Mutating a nanobody against S-adenosylmethionine tRNA ribosyltransferase

The target, S-adenosylmethionine tRNA ribosyltransferase from Alphaproteobacteria (possibly one domain of it): MSPGRADIRAALLALAARRGPGKTFCPSEVARGLAADWRALMPEIRAEAARLQAEGHLQGFQRGRPVDPATARGPIRLGLPRG

The starting nanobody: QVQLVESGGGLVQPGGSLRLSCAASGFDPDSYPLLNLGWFRQAPGQGLEAVAAINVLIGRTYYADSVKGRFTISRDNSKNTLYLQMNSLRAEDTAVYYCAANRGFFTSNGEGVDYWGQGTLVTVSS

Co-folded model of the target and the binder:
Amino acid sequence: MSPGRADIRAALLALAARRGPGKTFCPSEVARGLAADWRALMPEIRAEAARLQAEGHLQGFQRGRPVDPATARGPIRLGLPRG
Amino acid sequence: QVQLVESGGGLVQPGGSLRLSCAASGFDPDSYPLLNLGWFRQAPGQGLEAVAAINVLIGRTYYADSVKGRFTISRDNSKNTLYLQMNSLRAEDTAVYYCAANRGFFTSNGEGVDYWGQGTLVTVSS
């Protein structure tokens, strides 16, 4: 059974909260925890991360700088928004 | 160190019920944020089969089609214990049942699982 959007959203928010301010995680960590075929889940995770960023609940980073999870090319990290 | 210890197996008649327990210890939440816990079984002469799993972070549960509606996986957070309630047992449920813990999601055959328990035998027979 594949995880749904609600599962992805819940996992992203819970992992961000567990890590806390100033720490980040790789989107693939969420994918691996939710699906055996985790690579197939990555586009949906990035899309949900972008939706959460637009809502002010999550932030994408690349090389320590804020990026848009939906459009950034290459590996990104996710975490709680920074001031 | 992570340790998993199963209990609750035994002999039961078809249609009966059993509850399996797995005491888990040695988990550091910061090291295992998306931990999956689960039950696998191996019937005589058969390969290992995933039965049920739960993702610790979000509480989502998963079941093999063969056990849906009959088996329920659950956790007691305060005791760090995983349960498998098995109702309406059938002869084909006879197997050694194993508790498992994995940082990623489980494959159907248990390949790559991080930690296994020693197993507990369930026999369903008249």

The site comprised two helical stretches of the target, D7 to R19 and E29 to L34, plus nearby loop residues. Numbering is sequential along each chain rather than by an antibody scheme. All structures and binding outcomes here were computed, with no measurements behind them.

The first variant, R to K at position 60 in CDR2, was predicted to stabilize the complex. Arginine had both packed against target D7 and formed a salt bridge with it; lysine kept only the bridge. Binder P33 and L34 also lost their packing, so the contacts did not explain the gain. This became the working design.

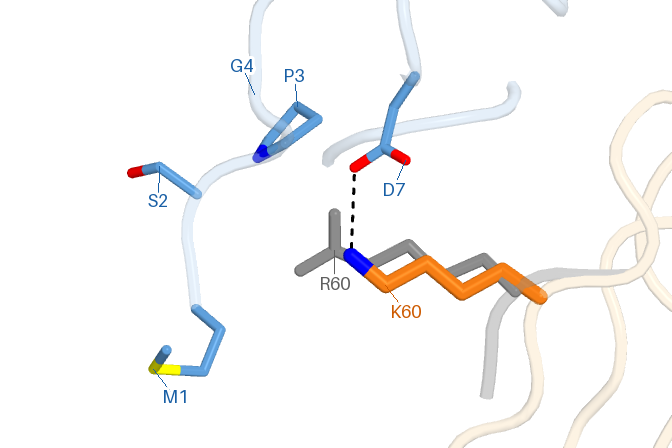
R to K at position 60 near target M1 to G4 and D7, with the old side chain gray, the new one orange and target residues blue. Only one of the repeated predictions is pictured each time, with dashes for its possible hydrogen bonds; some don't hold up in repeat predictions, and the text doesn't count them.

With E to G at position 111 in CDR3, predicted affinity was essentially unchanged. Neither residue made a lasting contact with the target, and E111 stayed.

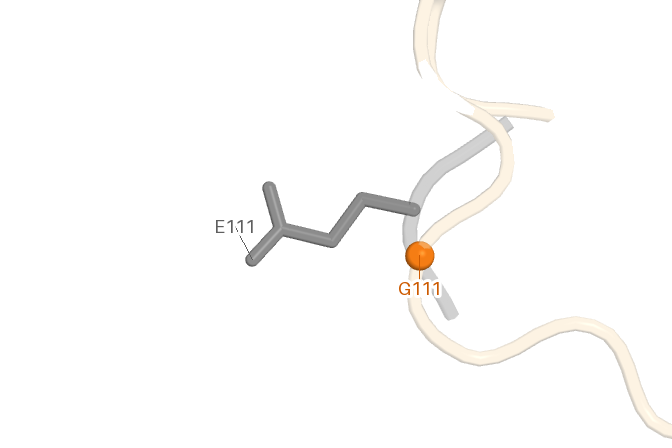
E to G at position 111, with no target residue close enough to draw.

R to L at position 103 in CDR3 gave a far poorer predicted binder. Arginine had only grazed target G33, yet with leucine the nanobody could not be placed reliably. A hydrophobic side chain may have disturbed the loop.

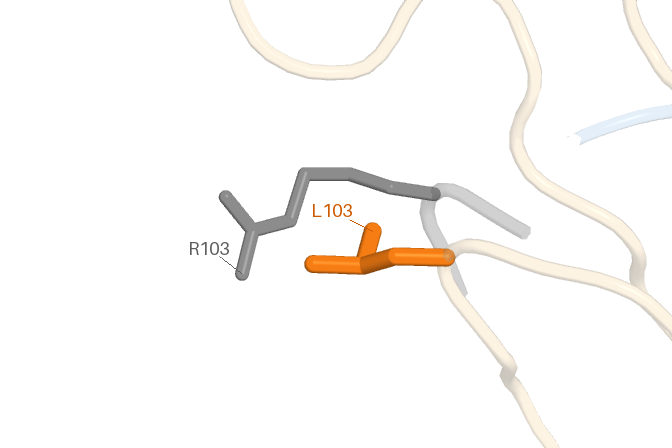
R to L at position 103, with no target residue in range.

N to T at position 36 in CDR1 made the modelled interaction much weaker. Asparagine had hydrogen-bonded to the backbone of target G33, which threonine merely brushed. The shorter, branched side chain probably could not reach far enough to make that bond.

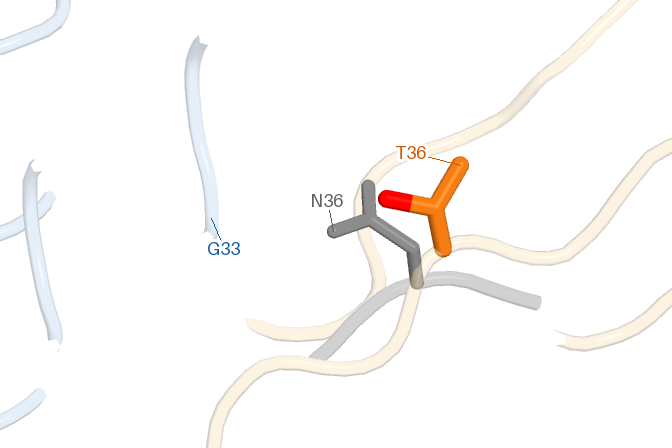
N to T at position 36, beside target G33.

R to D at position 103 left predicted affinity about where it was. Aspartate had no persistent contact, although binder L34 gained packing against target E29 and R32, and binder K60 against target D7. Since charge reversal was tolerated, losing the positive charge was unlikely to explain the leucine result. The working design kept R103.

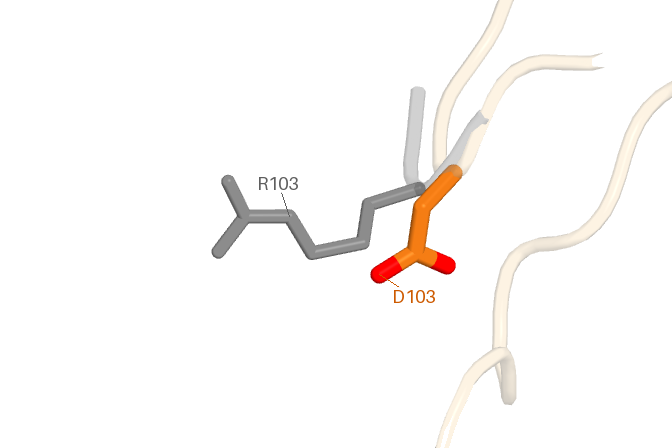
R to D at position 103, with no target residue near enough to show.

F to W at position 105 in CDR3 was predicted to destabilize the complex severely. Phenylalanine had rested against target L34, A35 and A36 while its backbone hydrogen-bonded to that of target R32. Tryptophan yielded no dependable binding geometry, suggesting that the indole was too large for this small hydrophobic patch.

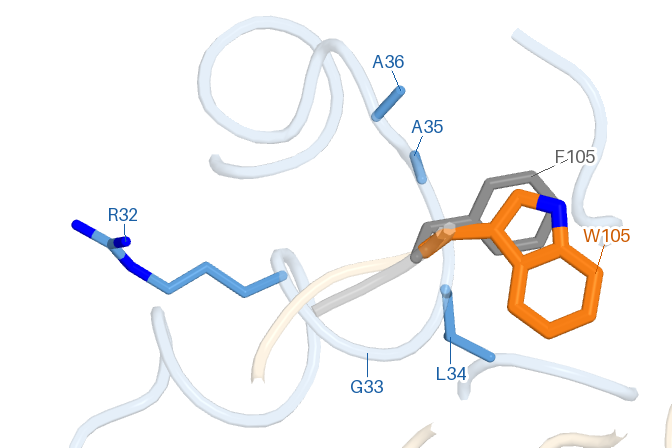
F to W at position 105, with target R32 to A36.

K to D at position 60 was expected to reduce affinity sharply. Lysine had formed the salt bridge with target D7, and the variant had no trustworthy placement. Repulsion between two carboxylates was the likely cause.

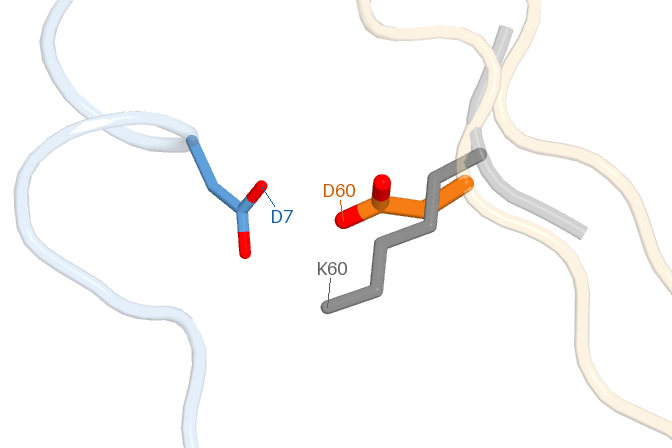
K to D at position 60 near target D7, with the variant laid onto the earlier design's pose.

The next variant combined L to I at position 35 in CDR1 with I to V at position 58 in CDR2, and predicted affinity decreased greatly. Binder L35 had lightly touched target R18, E29 and G33, while I58 had packed against target D7, A10 and A11. The new complex was too uncertain to read. Valine might have covered the helix less well, or isoleucine's branching might have strained CDR1, but neither mutation was isolated.

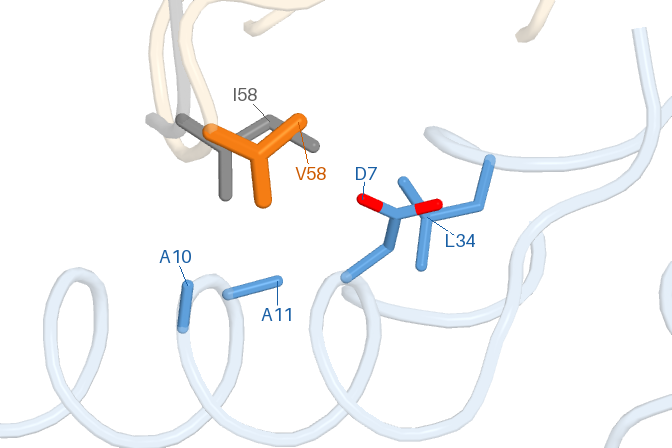
I to V at position 58, with target D7, A10, A11 and L34.

P to A at position 33 in CDR1, together with S to G at position 108 in CDR3, produced a better predicted binder. Proline had skimmed target R19 and E29, and alanine added a similarly faint contact with R18. Position 108 had no stable contact either way. Both mutations allow more backbone freedom, which may have helped the loops settle, though neither could be credited alone. Both entered the working design.

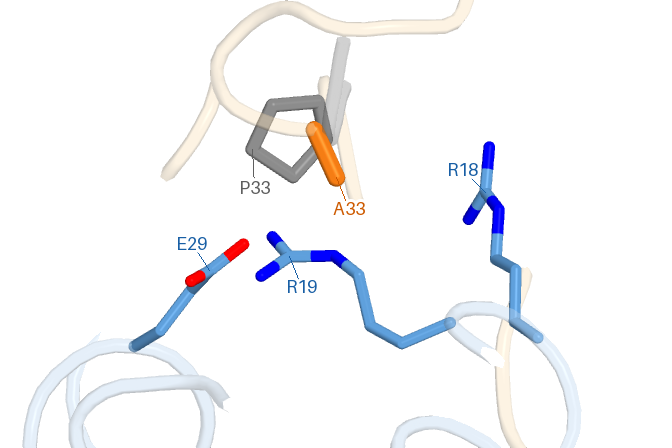
P to A at position 33, with target R18, R19 and E29.

The modelled interaction got weaker with R to S at position 103. Arginine had grazed target R32 and G33; serine grazed only G33, and binder L35 lost its packing there. Given the tolerated aspartate, an indirect effect on loop shape seemed likelier than a need for arginine.

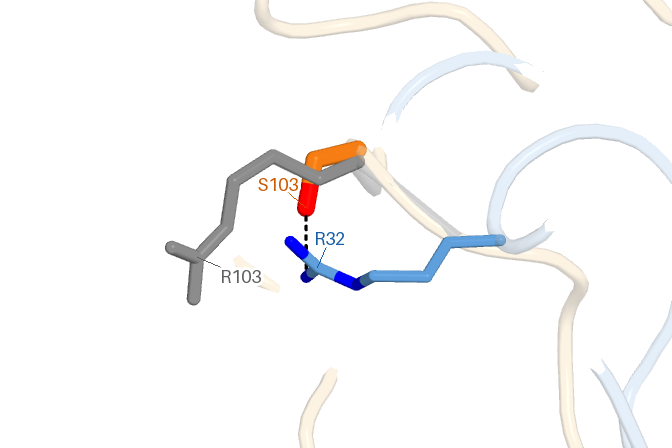
R to S at position 103, near target R32.

F to Y at position 105 decreased predicted affinity. Tyrosine preserved the backbone bond to target R32 and the packing against L34, A35 and A36. Elsewhere, binder I58 gained contact with target L34, while binder L35 stopped packing against G33. The added hydroxyl perhaps suited this nonpolar patch poorly or nudged the interface.

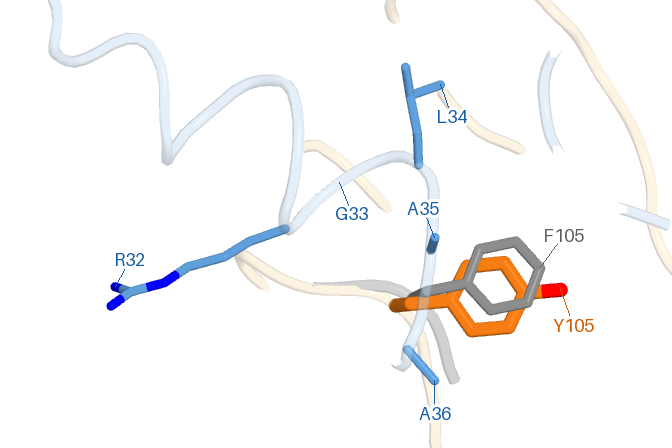
F to Y at position 105, with target R32 to A36.

L to Y at position 35 was expected to enhance affinity. Leucine had by then been packed against target E29 and G33, whereas tyrosine made no consistent target contact. However, binder A33, L34 and K60 gained packing against target R18, L15 and D7, respectively. The ring may have helped by repositioning its neighbours, and Y35 was carried forward.

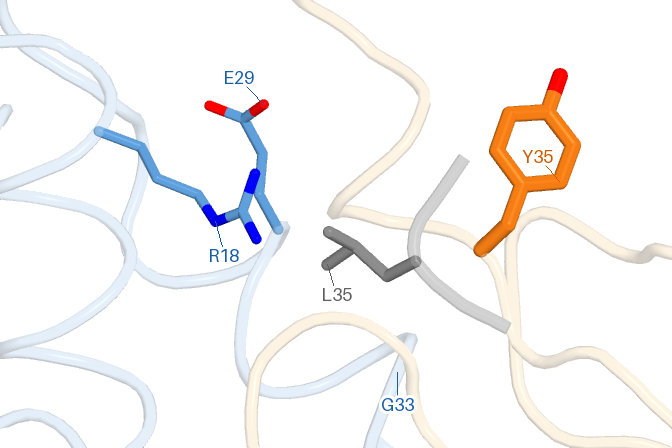
L to Y at position 35, with target R18, E29 and G33.

D to S at position 28 in CDR1 gave a much poorer predicted binder. Neither residue engaged the target steadily, so the contacts offered no explanation. Aspartate might have supported the loop's conformation.

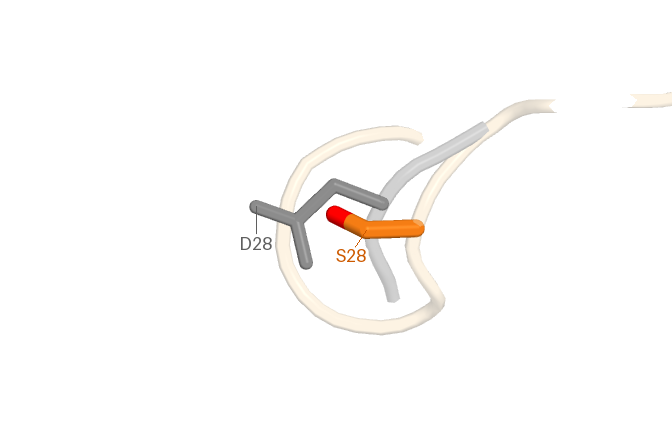
D to S at position 28, with no target residue within drawing distance.

With F to L at position 106 in CDR3, the modelled interaction got stronger. This position adjoined binder F105 but had no lasting target contact before or after, leaving the cause unclear. L106 joined the working design.

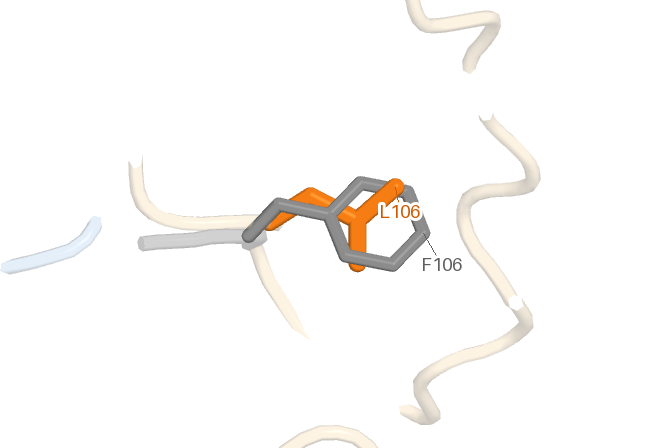
F to L at position 106, with no target residue close enough to appear.

N to Y at position 36 was predicted to destabilize the complex greatly. Tyrosine retained a hydrogen bond to the backbone of target G33 and also packed against it. But binder L34 lost its packing with target E29, and binder F105 with target L34. The bulky ring apparently kept its own bond at the expense of the surrounding fit.

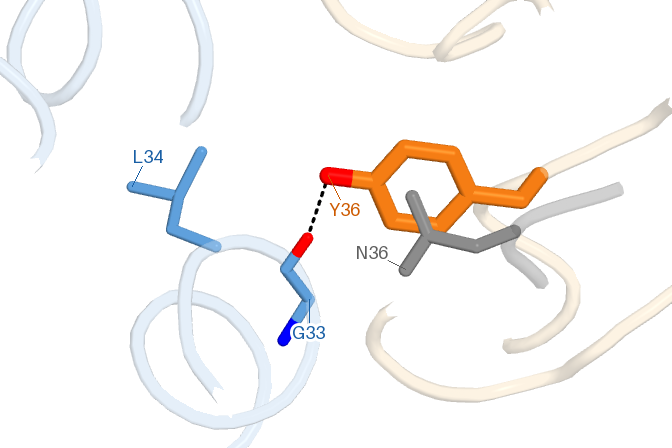
N to Y at position 36, with target G33 and L34.

After N to Y at position 55 in CDR2, predicted affinity decreased steeply. Asparagine's hydrogen bond to the target G33 backbone gave way to tyrosine packing against target M1. Binder I58 gained contact with target L34, but binder A33 and L34 lost their packing against R18 and E29. The new contacts evidently did not compensate.

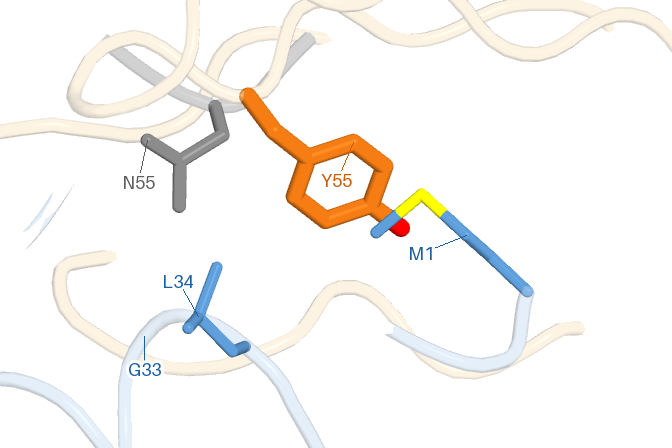
N to Y at position 55, with target M1, G33 and L34.

The best design overall carried P to A at position 33, L to Y at 35, R to K at 60, F to L at 106 and S to G at 108. It was a far better predicted binder than the start, with a confidently modelled interface.

Its sequence: QVQLVESGGGLVQPGGSLRLSCAASGFDPDSYALYNLGWFRQAPGQGLEAVAAINVLIGKTYYADSVKGRFTISRDNSKNTLYLQMNSLRAEDTAVYYCAANRGFLTGNGEGVDYWGQGTLVTVSS

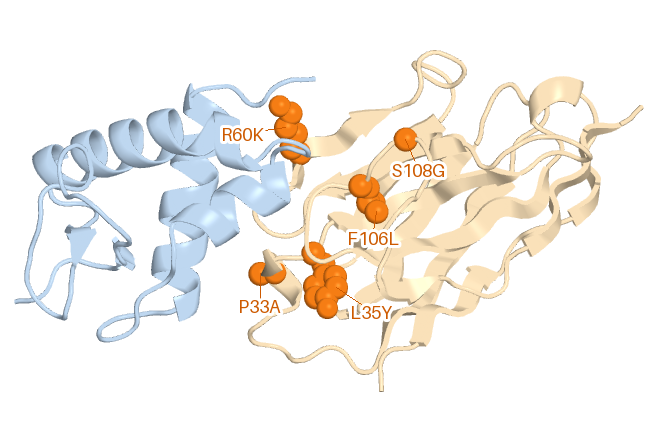
The whole final complex, with the target pale blue, the binder pale orange and side chains that differ from the start as orange spheres.

For this target, the predictions favored asparagines at binder positions 36 and 55, both hydrogen-bonded to the backbone of target G33, and phenylalanine at 105, lying against target L34 to A36 with a backbone bond to R32. Aliphatic L57 and I58 covered the target helix from D7 to L15, while binder A33 met target R18 and binder L34 met L15 and E29. Opposite target D7, position 60 did best with a positive charge, lysine ahead of arginine. Away from direct contact, the models preferred D28, Y35 and L106. They argued against an acid at 60, larger rings at 105, threonine at 36, tyrosine at 36 or 55, leucine or serine at 103, and the pairing of I35 with V58.